A protein surface that mixes hydrophobic side chains, charged groups and exposed backbone poses a problem of trade-offs: a binder gains by covering the nonpolar parts, but pays for every polar group it buries without a partner. Our example is such a site on a tyrosine-protein phosphatase domain-containing protein from Kickxellomycotina.

The target sequence: MKSIRKELLEPPEIFGIVEEGVYRSNGSLNQSQVEFLEPLKIKTLLLLSIENVSFPLKKFVKENNIEQINLGLKTWQPDLEWKPVSEELVKEATEIILDKSFHPILLVCSSGIRETSTVVGCLRKLQNWNFNSIIFEYRRYSTSRARYAIELFIELFDIDLVSIPSNTPDWFISQQQFFTLPQN

The starting design, a 70-residue minibinder: GRFQFEKKEYEIDGYIFEVLLLYFGKKAIAHFTKAPASDPTAFDFLDEVTIPASEATDETLKKIIDELTN

Predicted structure:
């Protein structure tokens, strides 16, 4: 029973590891994909889009007392012109991701690509990744759905907007020891 | 290490390769990056793949690293 279900588990269609304690996913999960998440011991679900997640994922969040932060809705703006998301969404998302008290954290948007990739790409910029590597990671998840506007937003994002929390993850602390801030 | 999450590092030809492993059932998701040993902040993303958990060994991971870099 238990072992058979674990052998049939499948990850979400667009799933990835961002860093230790930080995962990414699309929002339309079936039950098997939701069961994949159980051993991750998710504490926080950070919803980056305004669209609802699937019913299995909603149920999972409630049953496991996961804190859901509806950041897409909180930072919604009526006219972003060419931008895939607001700078406020990215600023607040990165500040939450860099606060270890929310970990393990799952980053979610409807497709798992648009809002999530923008936030992760800007996080990589804050981590001092070279731009080509940031774009390569984005395209790995986006494939044919890659969009110039997302790549442009990441390139232009001002990392000085982000206030580094005091309780940051160990992986960020060790990375920061090798360079002086800020990085462009 | 952690029963669901593991980090492995390999230094090969002046680069440090980092593999983040997430185990689920009989499988593992493996996330590969590299950086020059002289500049560990210059991360380069290689790939993220799913492999059998039994194959998350130093020997196999180094073979995958070789395939991703050549």
């Amino acid at each position: 029973m238990k072992s058979i279900r674990k052998e049939l588990l499948e990850p979400p269609e667009i799933f990835g590891i961002v860093e230790e304690g930080v995962y990414r996913s699309n929002g339309s999960l079936n039950q098997s994909q939701v069961e994949f998440l159980e051993p991750l011991k998710i504490k926080t679900l950070l919803l980056l889009s305004i669209e609802n997640v699937s019913f299995p994922l909603k149920k999972f969040v409630k049953e496991n007392n996961i804190e859901q932060i509806n950041l897409g809705l909180k930072t919604w703006q009526p006219d972003l012109e060419w931008k895939p998301v607001s700078e406020e969404l990215v600023k607040e998302a990165t500040e939450i991701i860099l606060d270890k008290s929310f970990h393990p954290i799952l980053l979610v948007c409807s497709s798992g690509i648009r809002e999530t990739s923008t936030v992760v790409g800007c996080l990589r910029k804050l981590q001092n990744w070279n731009f080509n590597s940031i774009i390569f990671e984005y395209r790995r998840y986006s494939t044919s759905r890659a969009r110039y506007a997302i790549e442009l937003f990441i390139e232009l994002f001002d990392i000085d907007l982000v206030s580094i929390p005091s309780n940051t993850p160990d992986w960020f602390i060790s990375q920061q020891q090798f360079f002086t801030l800020p990085q462009n | 290490g952690r029963f669901q999450f593991e980090k492995k590092e390999y230094e090969i030809d002046g680069y440090i390769f980092e593999v983040l492993l997430l185990y689920f059932g009989k499988k593992a998701i493996a996330h590969f990056t590299k950086a020059p040993a002289s500049d560990p902040t210059a991360f380069d993303f290689l790939d993220e793949v799913t492999i059998p958990a039994s194959e998350a060994t130093d020997e196999t991971l180094k073979k995958i690293i070789d395939e991703l870099t050549n």

Every structure here is predicted, and every binding outcome is inferred from those predictions rather than measured. The binder meets the target with its strands and loops. Each trial mutates the running best, initially the starting design.

Trial 1 is L20R, and we'd expect this variant to bind more weakly than the running best. L20, on the binder's second strand, lies against target I17; with arginine there, the binder cannot be placed reliably. A long, charged side chain is probably a poor substitute for leucine against a hydrocarbon surface. L20 stays.

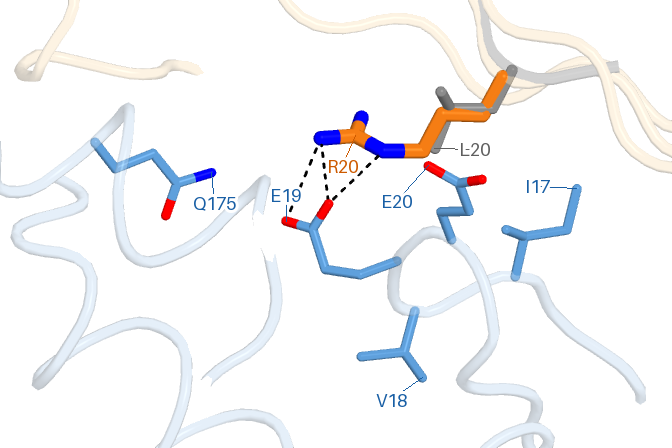
L20R, with the old side chain in gray, the new one in orange, and target I17, V18, E19, E20 and Q175 in blue. In every panel, a dashed line is a polar contact in that particular model; the text goes by what most predictions agree on, which may be fewer bonds.

Trial 2 is R2Y, which the model says leaves the interface about as strong as before. Neither residue at this loop position holds a steady contact with the target. Binder F43 loses a backbone hydrogen bond to target N130, apparently at little cost. R2 stays.

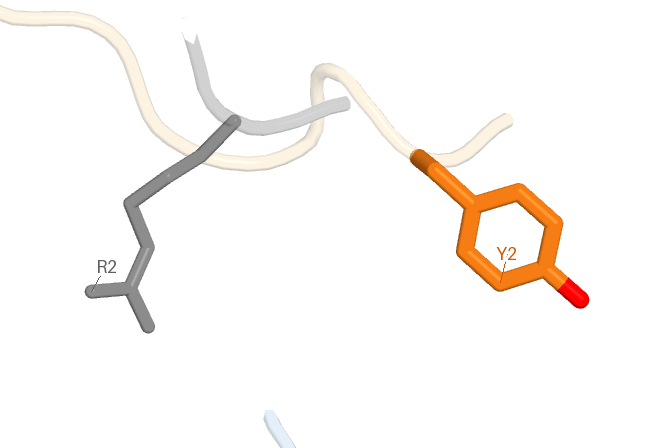
R2Y, with the old binder laid onto the new pose and no target residue close enough to draw.

In trial 3, T41S is predicted to roughly match the running best as a binder. The loop threonine touches target F178 and F179, while serine, a methyl group smaller, reaches only F179. The F178 contact therefore seems to add little. T41 stays.

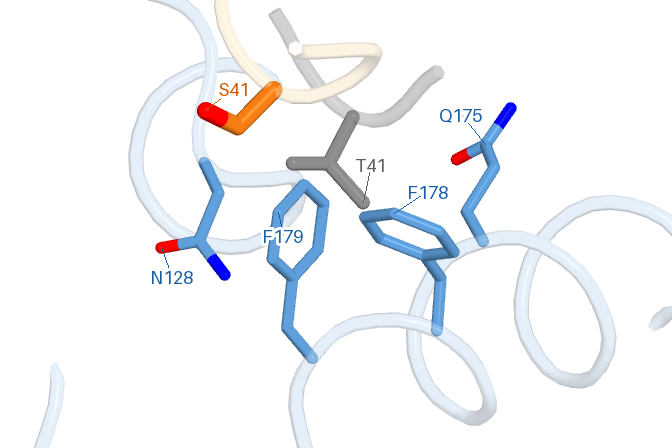
T41S beside target N128, Q175, F178 and F179.

Trial 4 is F24Y/H31F, whose computed interface is far worse than that of the running best. Binder F24, on the second strand, rests on target P11 and F36. Binder H31, on the third, lies against target I17 and hydrogen-bonds to its backbone. The double mutant has no dependable docked arrangement. Phenylalanine cannot make histidine's hydrogen bond, a plausible cause, but this trial cannot separate the mutations. Neither is kept.

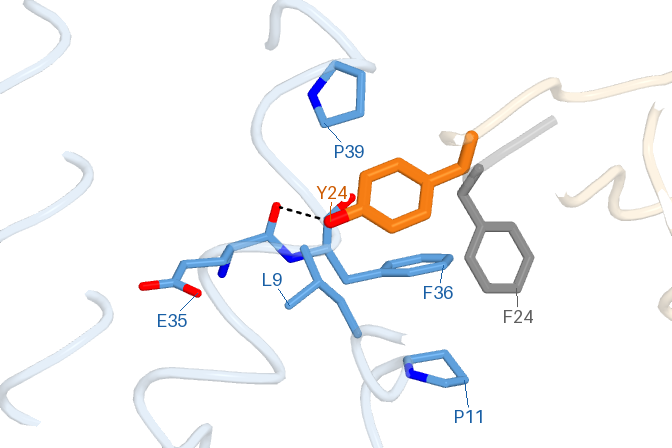
F24Y with target L9, P11, E35, F36 and P39.

For trial 5, Q4P, we'd expect stronger binding than the running best's. Glutamine in this binder loop only grazes target P39, whereas proline settles against it. The ring offers a compact nonpolar surface and may also stiffen the loop. P4 is carried forward.

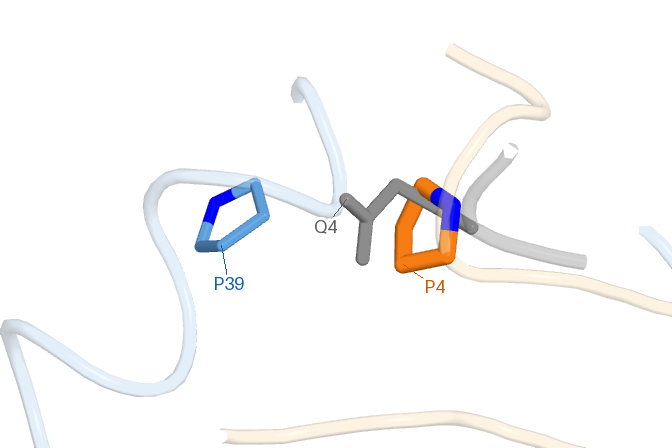
Q4P next to target P39.

Trial 6 is H31E/L46I, which the model says weakens the interface. Beforehand, binder H31 engages target I17, and L46 on the fourth strand just brushes target F136. Afterward, the binder's placement is too uncertain to read contacts from. Burying a carboxylate against I17 could be costly, though L46I may share the blame. Both are dropped.

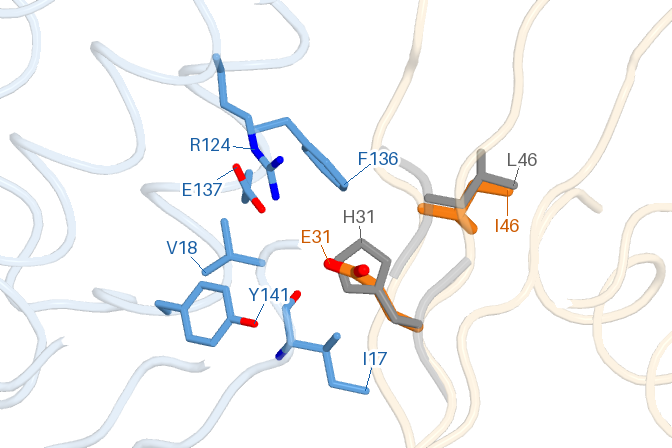
H31E/L46I among target I17, V18, R124, F136, E137 and Y141.

In trial 7, G1Y is predicted to leave the running best the better binder. Neither glycine nor tyrosine at the binder's N-terminus touches the target consistently, so the contacts do not explain the loss. G1 stays.

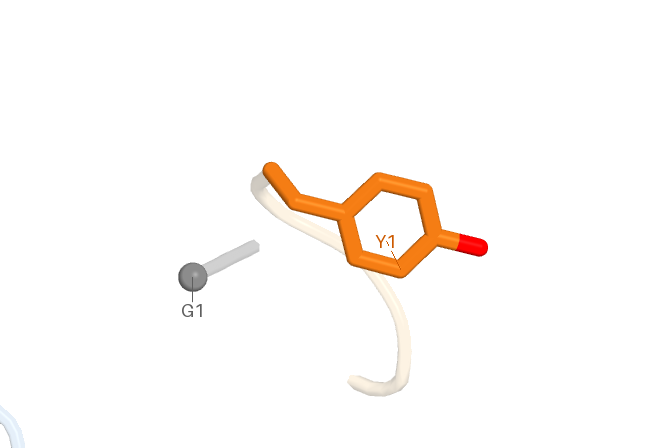
G1Y, with the old binder overlaid on the new pose and no target residue within drawing range.

Trial 8 is F43K, whose computed interface is far better than that of the running best. Phenylalanine in this binder loop contacts target W129 and Q175, and its backbone hydrogen-bonds to target N130 and S133. Lysine still leans on W129 and adds a salt bridge to target E19. It plausibly suits the spot because its methylenes can cover an aromatic ring while its charged tip reaches an acid.

Nearby, binder T41 gains a hydrogen bond to target N128, while binder P40 and T41 let go of target F178 and F179, respectively. K43 is carried forward.

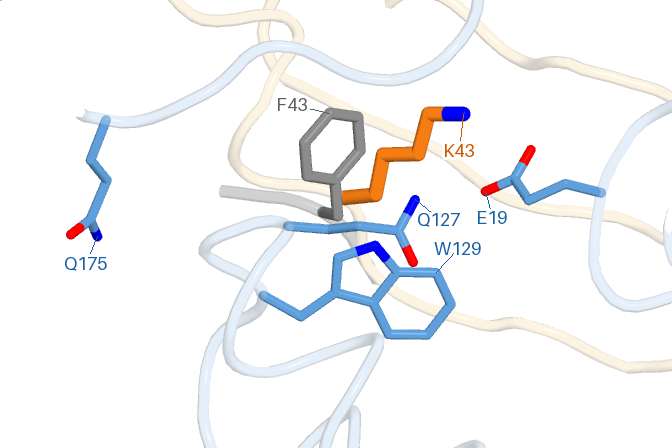
F43K with target E19, Q127, W129 and Q175.

For trial 9, L22F, we'd expect far weaker binding than the running best's. Leucine on the binder's second strand nestles among target F15, I17 and L40. Phenylalanine keeps L40 and reaches target F36, but loses F15 and I17. Both side chains are hydrophobic, so shape is the likely issue: a broad, rigid ring may not fit where a branched chain does. L22 stays.

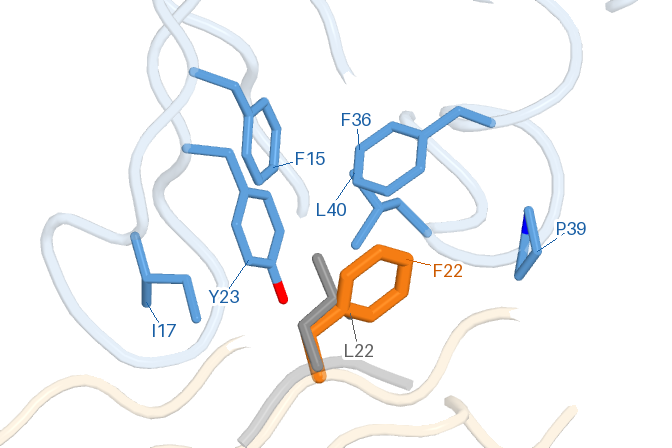
L22F among target F15, I17, Y23, F36, P39 and L40.

Trial 10 is P4Q, which the model says weakens the interface. Close packing against target P39 fades to a glancing touch, mirroring trial 5 and supporting the case for proline. Elsewhere, binder L22 picks up target Y23 and binder I29 loses target F36. P4 stays.

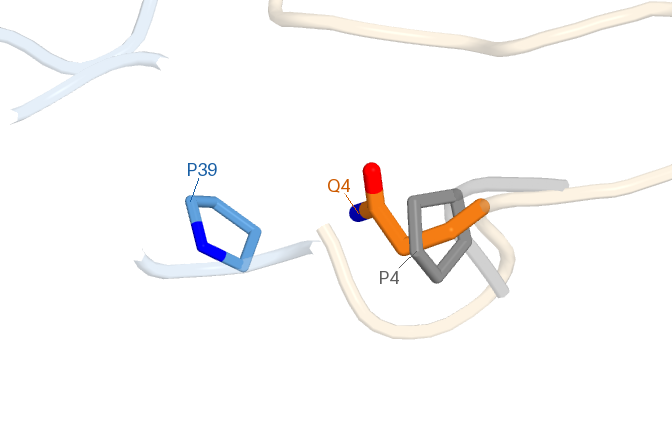
P4Q next to target P39.

In trial 11, A42H/E48Q is predicted to outperform the running best. Alanine in the binder loop hardly reaches target N128; histidine hydrogen-bonds to that residue's backbone and lies against target N130. On the fourth strand, binder E48 touches target G16 and hydrogen-bonds to the I17 backbone, to Y141 and, through its own backbone, to R140. Glutamine keeps those bonds and trades the G16 contact for a hydrogen bond to the target's F15 backbone.

An amide can donate hydrogen bonds as well as accept them, which may suit exposed backbone better than a carboxylate does. Binder L22 also regains target Y23, and binder K43 forms a backbone-to-backbone bond with target N130. Both mutations are carried forward, and neither can be credited alone.

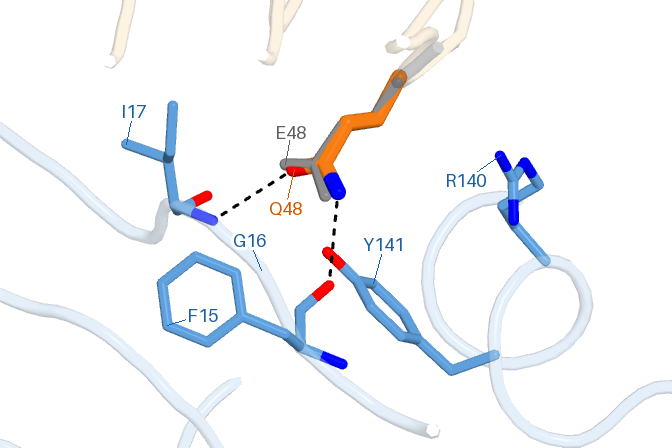
E48Q with target F15, G16, I17, R140 and Y141.

Trial 12 is K43F, whose computed interface is worse than that of the running best. Phenylalanine covers target W129 and Q175 but lacks lysine's backbone bond to target N130, and binder T41 and H42 lose their hydrogen bonds to target N128. The salt bridge to target E19 is no longer seen in the running best, so lysine's advantage may also lie in how the loop sits. K43 stays.

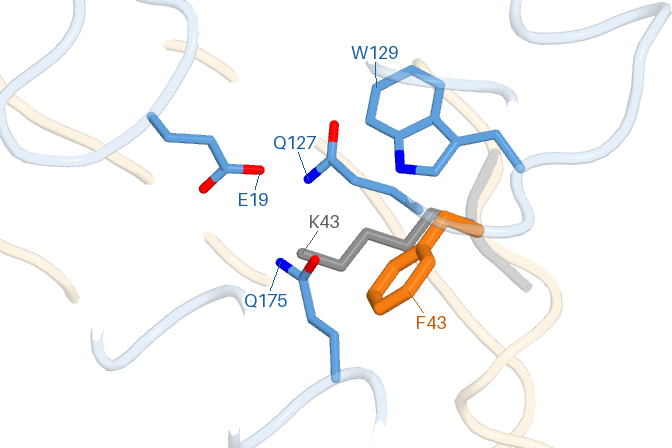
K43F with target E19, Q127, W129 and Q175.

For trial 13, K43M, we'd expect weaker binding than the running best's. Methionine preserves the contact with target W129, and its backbone bonds to target N130 and S133, but binder H42 again loses its bond to the target's N128 backbone. All three residues tried here touch W129, so that contact alone seems insufficient to account for the preference. K43 stays.

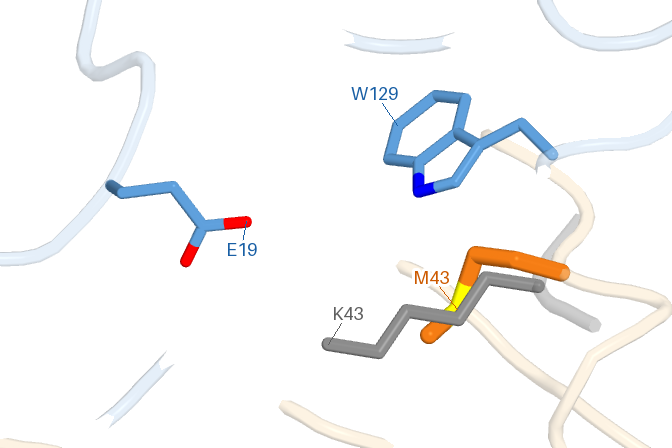
K43M beside target E19 and W129.

Trial 14 is E9L, which the model says leaves binding essentially unchanged. This position on the binder's first strand has no lasting target contact with either residue, probably why removing its charge matters little. E9 stays.

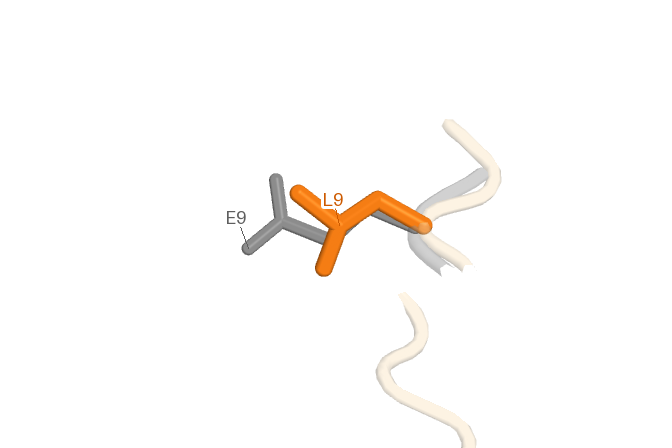
E9L, with no target residue near enough to show.

In trial 15, F24Y/T60G is predicted to outperform the running best. Tyrosine rests on target P11 and F36 just as phenylalanine does, and position 60, in the binder's helix, makes no steady contact before or after. Binder D44 gains a hydrogen bond to target S133, and binder L22 exchanges target Y23 for F36. The contacts at the mutated positions do not explain the gain, and neither mutation is isolated. Still, tyrosine is tolerated here, which points toward H31F as the likelier problem in trial 4. Both mutations are kept.

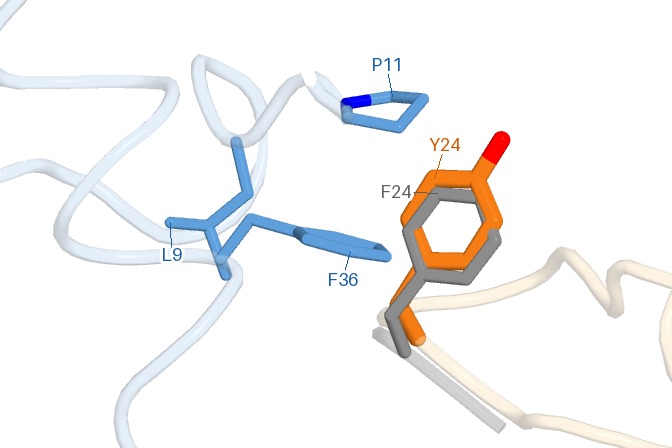
F24Y with target L9, P11 and F36.

The overall best carries Q4P/F24Y/A42H/F43K/E48Q/T60G. Its interface is confidently modelled, and it is predicted to bind far better than the start.

Its sequence: GRFPFEKKEYEIDGYIFEVLLLYYGKKAIAHFTKAPASDPTHKDFLDQVTIPASEATDEGLKKIIDELTN

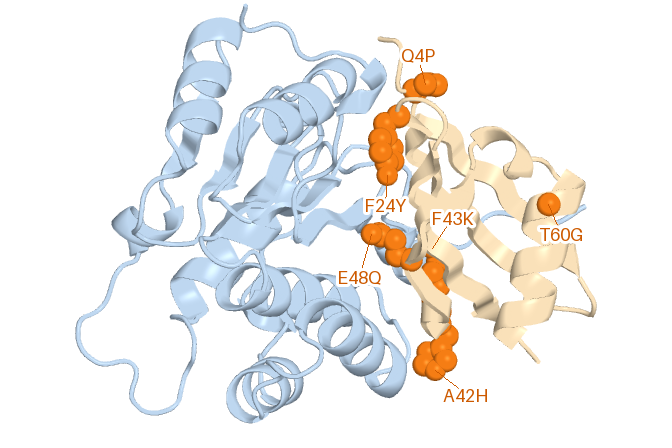
The final complex, with the target in pale blue, the binder in pale orange, and side chains that differ from the start as orange spheres.

What does this target want? The predictions favor a fitted hydrophobic face, with binder L20, L22, Y24 and I29 covering target P11, F15, I17, F36 and L40. They favor leucine at 20 and 22, and proline in the loop at 4. Histidine is the safer choice at 31, where it finally lies against target I17 and hydrogen-bonds to E137, although its replacements are tested only in double mutants.

Alongside that face, they favor polar partners. Binder T41, H42, K43 and D44 engage target N128, W129, N130 and S133, with lysine preferred at 43. Binder F45 lies against target F136, E137 and R140, binder D47 pairs with R140, and the amide of binder Q48 meets the target's backbone at F15 and I17. The predictions argue against arginine at binder position 20, a bulky ring at 22, and purely hydrophobic side chains at 43.